# Supplementary Note: Mutations in a Minibinder Against a GNAT-Domain Protein

The target is an acetyltransferase (GNAT) domain-containing protein from *Paenibacillus aquistagni*.

Target sequence: MKTEQHIDIRLRPLLLPEDLKHAIAWYQDEEVLYYSEGIGVRPYNEERLELMYGYLSRIGKVYIIEAIEEGLWQPIGDITLSEQDLPIAIGHPDYRSKGIGRKVLQLIQEEARRFGWTELKVKMIYDYNERSKRLFTSMGFEEKGQGVDSNGVLYRSYVCAL

Starting binder sequence: KVKLPALDPNKTDEEQKAEADKHFARYVEIFKRLVKDEEALKQLEEIKKKFDEAKTAEEKEKVRLEFFVLLFKVGGFGPGHQKQAEDQAELLKQ

Every structure and binding effect described here is a computational prediction; none has been measured in a laboratory.

## F77I + D87K + L91M

The starting binder is the first parent. Its F77 sits in the loop before helix 4 and packs against target Y44, R48, L51 and M52. On helix 4, binder D87 forms a salt bridge with target K123, and L91 packs on target Q84. The mutant replaces these with isoleucine, lysine and methionine.

The triple mutant is expected to be a much weaker binder, so the parent stays in place. I77 keeps only the contact with target M52, while K87 and M91 hold no steady contact with the target. The binder also shifts in its modelled pose. A likely contributor is charge: at position 87, a lysine would face target K123 with a like charge where the aspartate had an opposite one. The three mutations are not separated, however.

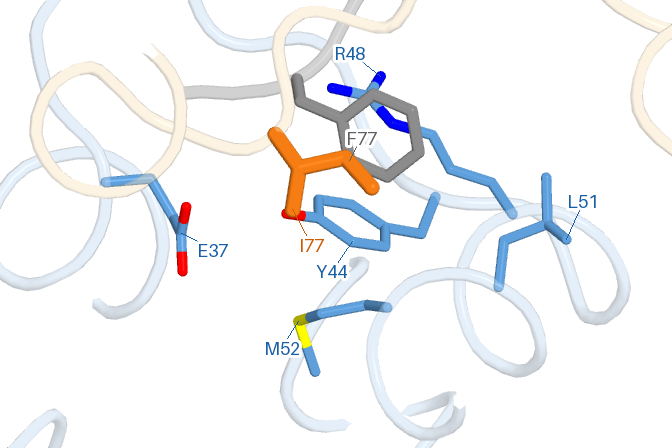
Close-up of F77I with target residues Y44, R48, L51 and M52 in blue, the old side chain in gray and the new one in orange. Only one of the repeated predictions is pictured each time, with dashes for its possible hydrogen bonds; the text follows the consensus of the predictions, so the two can differ.

## K1E + F72S

K1 lies in the loop at the start of the binder and has no steady contact with the target. F72, on helix 3, packs its aromatic ring on target Y55. The mutations turn the first residue from positive to negative and replace the second with a small, polar serine.

Predicted binding is far weaker, and the parent is kept. E1 touches the target no more than K1 did, whereas S72 loses the contact with target Y55. The pose moves, and contacts from helix 4 to target M52, Y55 and I59 disappear with it. The loss of a large nonpolar side chain at position 72 is the more plausible cause, although the pair was not split.

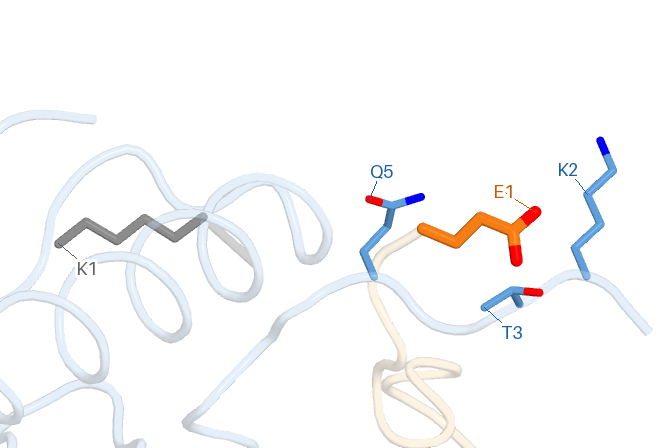
Close-up of K1E, with the parent binder laid onto the mutant's pose, near target residues K2, T3 and Q5.

## L65F + A85M

L65 is on helix 3, at the edge of target Y55. A85 is on helix 4, where its side chain packs on the same tyrosine and its backbone hydrogen-bonds to it. Both mutations put in a larger nonpolar side chain.

The calculation strongly disfavors this mutant, and the parent carries on unchanged. M85 still packs on target Y55, but the backbone hydrogen bond is gone. So are the backbone hydrogen bonds from binder Q84 to target Y55 and from binder G75 to target R48. F65 makes only slight contact, now with target R58. One inference is that the added bulk pushes the binder's backbone away from the target, but which of the two mutations matters more is unknown.

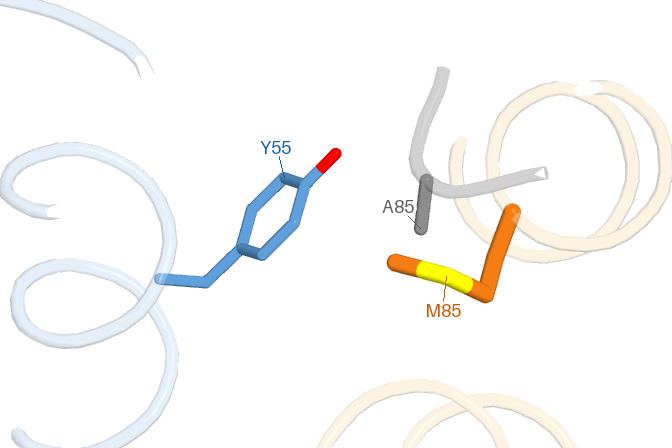
Close-up of A85M beside target residue Y55.

## E61Q + F72M + F77L

E61, on helix 3, forms a salt bridge with target R58. F72 on the same helix packs on target Y55, and loop residue F77 covers target Y44, R48, L51 and M52. The mutations remove the charge at 61 and exchange both aromatic rings for flexible or branched nonpolar side chains.

Predicted affinity is much lower, so the parent is retained. Yet many contacts survive: Q61 hydrogen-bonds to target R58, M72 still packs on Y55, and L77 loses only L51 from its set. Binder Q84 also loses its backbone hydrogen bond to target Y55. These changes look modest beside the size of the predicted drop, and the contacts do not fully explain it.

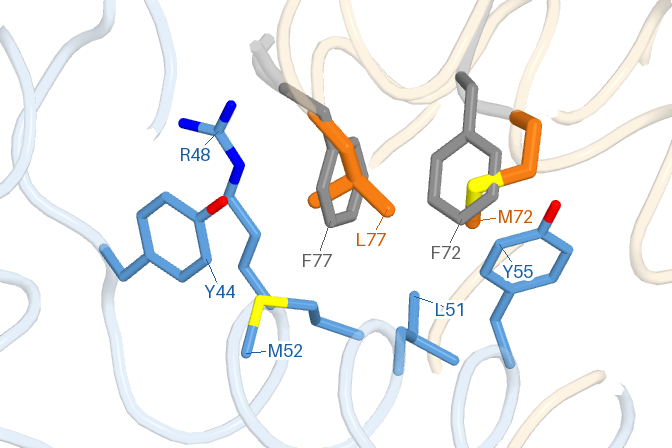
Close-up of F77L and F72M with target residues Y44, R48, L51, M52 and Y55.

## F68L + G78R + A85T

On helix 3, F68 packs on target Y55. G78, in the loop leading to helix 4, comes just within reach of target E37, V41 and Y44. A85 packs on target Y55 and hydrogen-bonds to it through its backbone. The mutant carries leucine, arginine and threonine at these positions.

It is computed to be highly unfavorable, and the parent remains the reference. The model does not settle on a dependable placement for the mutant, so its new contacts cannot be read. The result gives no basis for choosing among a lost ring, an added bulky charge and a changed helix residue.

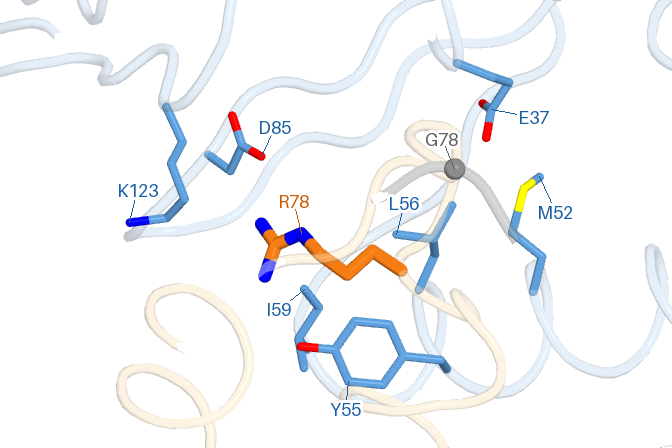
Close-up of G78R, with the mutant laid onto the parent's pose, near target residues E37, M52, Y55 and L56.

## R26F + H81T

R26 projects from helix 1 and forms a salt bridge with target E50. H81, on helix 4, hydrogen-bonds to target E37 and packs on both E37 and M52. The mutations place a phenylalanine at 26 and a threonine at 81.

The mutant is expected to be a far weaker binder, leaving the parent as it was. F26 packs on target E50 but cannot pair with its charge. T81 keeps the hydrogen bond to E37 and the packing on M52, but no longer packs on E37. Losing a positive charge opposite an acidic target residue is a reasonable explanation, though the smaller side chain at 81 may contribute as well.

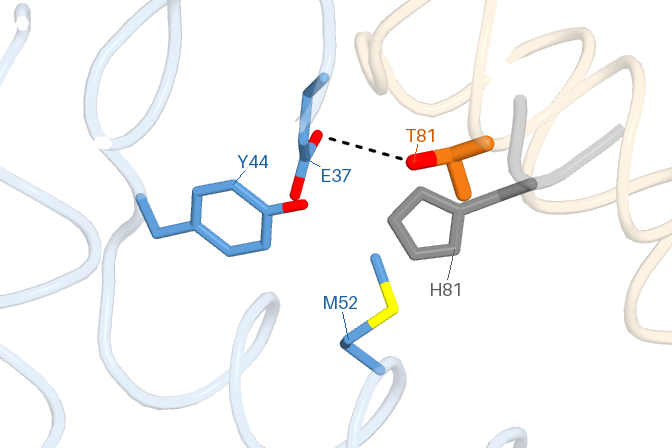
Close-up of H81T with target residues E37, Y44 and M52.

## P5R + G80F + H81W

P5 lies in the loop at the start of the binder, at the fringe of target R58. G80 and H81 are neighbors on helix 4: the glycine is only marginally near target M124 and Y126, while the histidine hydrogen-bonds to target E37 and packs on E37 and M52. The mutations introduce one arginine and two large aromatic residues.

This mutant is favored by the calculation, with clearly stronger predicted binding, and becomes the new parent. F80 packs on target E37 and M124, and its backbone hydrogen-bonds with that of E37. W81 keeps its partners and adds a hydrogen bond to target Y44 and packing on Y55 and L56. R5 has no steady contact. The gain probably owes much to the broader aromatic surface on helix 4, although the pose also shifts and the three mutations come together.

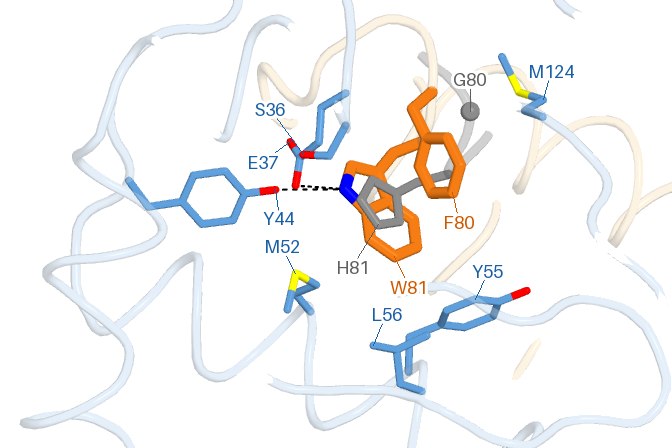
Close-up of H81W and G80F with target residues E37, Y44, M52, Y55, L56 and M124.

## E61K + G78A

The parent now carries R5, F80 and W81. Its E61, on helix 3, forms a salt bridge with target R58, and its loop residue G78 lies at the margin of target E37 and V41. The mutations reverse the charge at 61 and add a methyl group at 78.

Predicted binding falls sharply, and the parent is not replaced. No reliable arrangement of the mutant emerges, so its contacts are unknown. Placing a lysine near target R58 would set two positive charges against each other, which may be part of the cause, but G78A cannot be excluded.

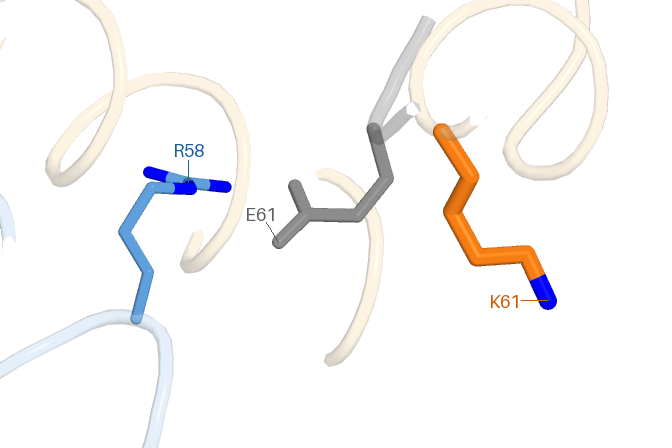
Close-up of E61K, with the mutant laid onto the parent's pose, beside target residue R58.

## A6S + R64I

A6 is in the loop at the start of the binder and has little contact with the target. R64, on helix 3, packs along target R58 even though both residues are positively charged. The mutations bring in a small polar serine and a nonpolar isoleucine.

Predicted affinity is higher by a clear margin, and this mutant becomes the parent. I64 still packs on target R58, now without the like charge, and S6 packs there too. The pose shifts, and binder R5 gains a backbone hydrogen bond with target R58 along with packing on I59 and G60. Relief of charge repulsion at position 64 is a likely reason, but S6 and the new pose may share in the gain.

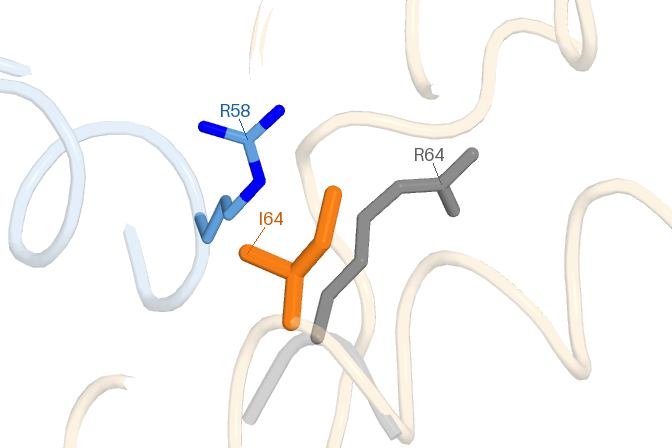
Close-up of R64I beside target residue R58.

## R5F + G75E

In the current parent, loop residue R5 packs on target I59, G60 and W117, and its backbone hydrogen-bonds with that of target R58. G75, in the loop after helix 3, uses its backbone to hydrogen-bond to target R48. The mutations replace the arginine with an aromatic ring and the glycine with an acid.

Predicted binding is essentially unchanged, and the parent is kept. F5 preserves all of R5's contacts and adds target K61. E75 loses the hydrogen bond to R48 and only grazes target R42. Position 5 seems to work mainly through its backbone and packing, which would explain why its charge can be spared.

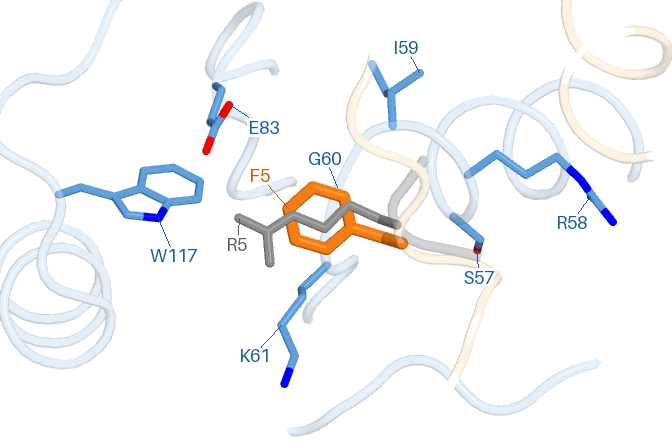
Close-up of R5F with target residues R58, I59, G60, K61 and W117.

## L4I + Q84L

L4 sits in the first loop, near target R58 but hardly in contact with it. Q84, on helix 4, hydrogen-bonds to target D85. The mutations exchange leucine for its branched isomer and the polar glutamine for a nonpolar leucine.

The mutant is computed to be strongly unfavorable, so the parent stands. Its modelled placement is too uncertain to describe any contacts. L84 could not hydrogen-bond to target D85 through its side chain, but whether that loss or L4I drives the result is unclear.

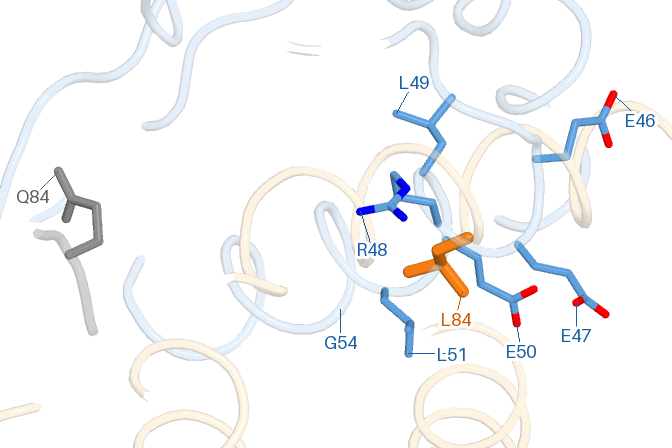
Close-up of Q84L, with the mutant laid onto the parent's pose, near target residues E47, R48, L51 and G54.

## E61T + I64Q

Both residues are on helix 3 and both face target R58, E61 through a salt bridge and I64 through packing. The mutant has the neutral, polar residues threonine and glutamine instead.

The calculation finds no meaningful difference in binding, and the parent is retained. T61 barely reaches target R58, while Q64 still packs on it. Binder S6 now hydrogen-bonds to the backbone of R58, but R5 loses its own backbone hydrogen bond there. New contacts around R58 may make up for the lost salt bridge.

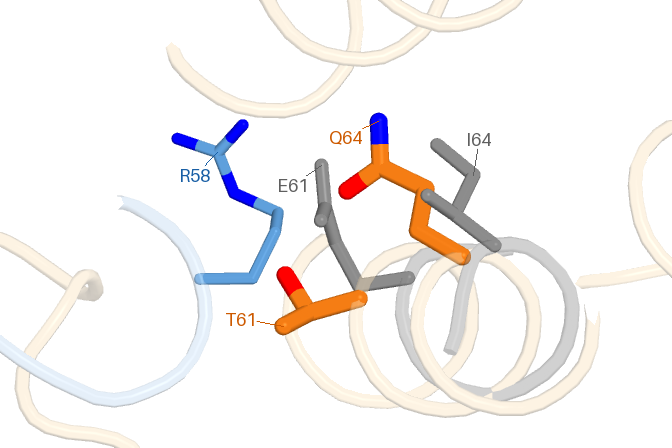
Close-up of I64Q and E61T around target residue R58.

## L71A + G75A + Q84M

L71, on helix 3, packs on target L51. Loop residue G75 hydrogen-bonds to target R48 through its backbone, and helix 4 residue Q84 hydrogen-bonds to target D85. The mutations shorten the first side chain, slightly enlarge the second and make the third nonpolar.

Predicted affinity stays about level, and the parent does not change. A71 no longer reaches the target and A75 loses its hydrogen bond, but M84 packs on target Y55 and D85. Binder F77 also gains packing on target L51 and M52. This nonpolar contact may compensate for what L71 gave up.

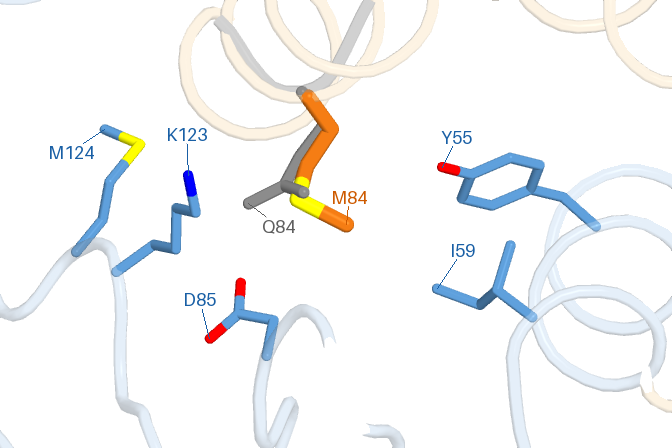
Close-up of Q84M with target residues Y55, D85, K123 and M124.

## S6L + I64Q

S6, in the first loop, and I64, on helix 3, both pack on target R58. The mutant has a larger nonpolar residue at 6 and a polar one at 64.

Neither stronger nor weaker binding is predicted, and the parent continues. L6 has only a slight contact with target R58, whereas Q64 packs on it and hydrogen-bonds to it. The backbone hydrogen bond between binder R5 and R58 is lost. Glutamine's polar, uncharged side chain appears compatible with the arginine, which may balance the weaker contact at position 6.

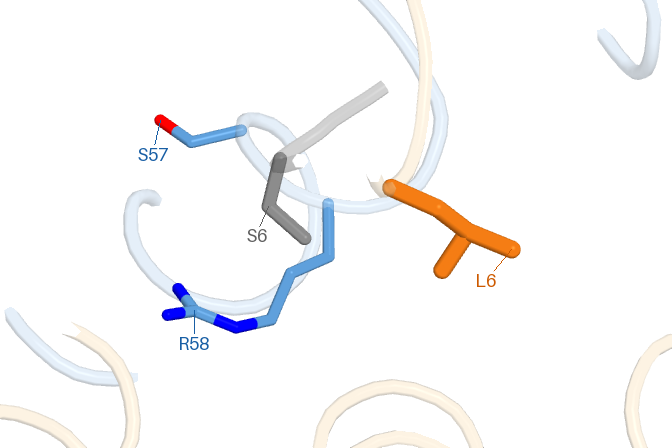
Close-up of S6L with target residues S57 and R58.

## R5K + S6K + Q82E

R5 packs on target I59, G60 and W117 and shares a backbone hydrogen bond with R58, on which S6 also packs. Q82, on helix 4, hydrogen-bonds to target S150. The mutations put two lysines in the first loop and a glutamate on the helix.

The mutant is expected to bind about as well as the parent, which is kept. K5 retains only a faint contact with target R58, and K6 packs on that residue despite the like charge. E82 keeps the hydrogen bond to S150. Contacts shift elsewhere too, with binder F77 gaining target L51 but losing Y44. Such exchanges may cancel out, though the contacts do not prove it.

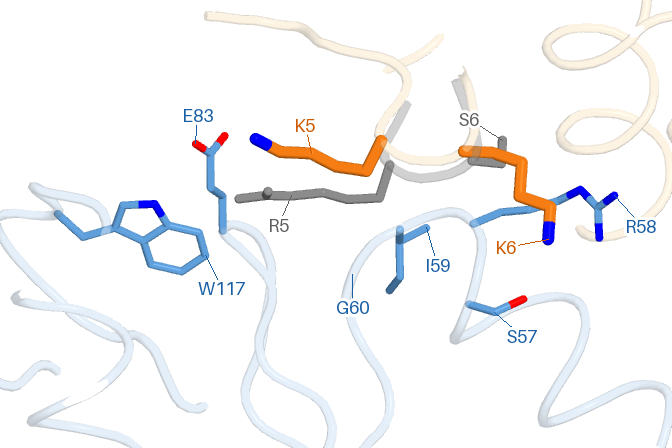
Close-up of R5K and S6K with target residues R58, I59, G60 and W117.

## L71I + K83L

L71, on helix 3, packs on target L51, and K83, on helix 4, packs on target M124. The mutations give a branched isomer at 71 and remove the positive charge at 83.

The calculation disfavors this mutant by a wide margin, so the parent remains. No trustworthy pose is available from which to read contacts. L71A was tolerated in another combination, so losing the leucine's packing is not an obvious explanation. K83L is therefore a suspect, but it is not isolated.

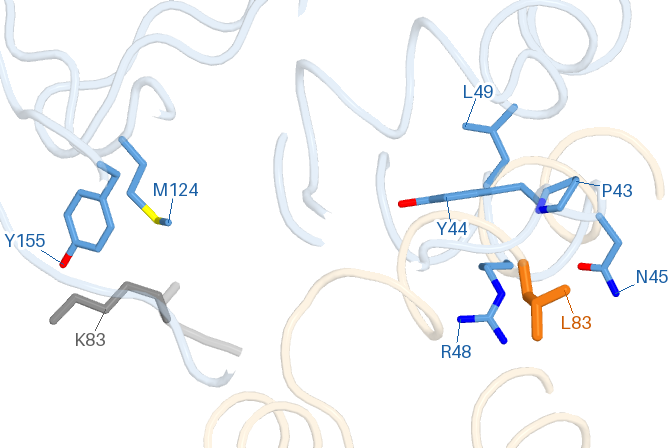
Close-up of K83L, with the mutant laid onto the parent's pose, near target residues Y44, R48, M124 and Y155.

## The Final Design

The overall best is the parent that arose from A6S + R64I, built on P5R + G80F + H81W. Its predicted binding is far stronger than that of the starting binder.

Final binder sequence: KVKLRSLDPNKTDEEQKAEADKHFARYVEIFKRLVKDEEALKQLEEIKKKFDEAKTAEEKEKVILEFFVLLFKVGGFGPFWQKQAEDQAELLKQ

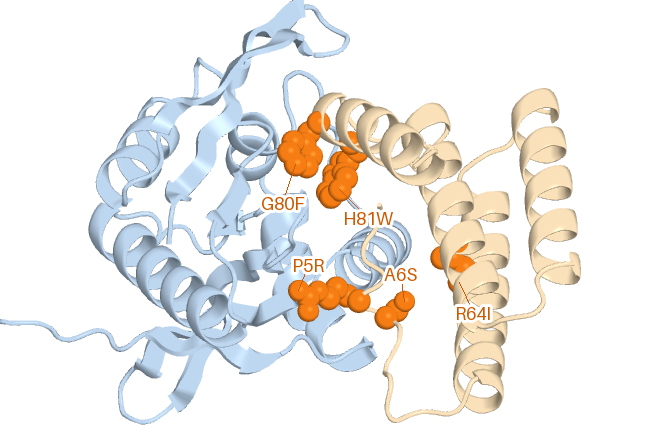
The whole final complex, with the target in pale blue, the binder in pale orange and the side chains that differ from the start as orange spheres.

## What This Target Wants From a Binder

The predictions favor broad aromatic side chains at binder positions 80 and 81, where F80 and W81 cover target E37, Y44, M52, Y55, L56 and M124. Around target Y55, they also favor keeping F72 and the small A85: every mutant that changes either is much weaker, though always alongside other mutations. F77 deserves the same caution for its packing on target Y44 and R48.

Near target R58, a neutral side chain at position 64 suits best, and isoleucine and glutamine appear interchangeable. E61 makes a fitting salt bridge there but is not indispensable, since threonine is tolerated with I64Q; lysine is best avoided. Positions 5 and 6 accept varied side chains.

Opposite charges are the safer choice elsewhere: R26 toward target E47 and E50, and D87 toward K123. K83 and G78 are better left alone until tested singly. Position 84 accepts methionine in one combination, while leucine appears only in a much weaker mutant, so its polarity alone does not settle the matter.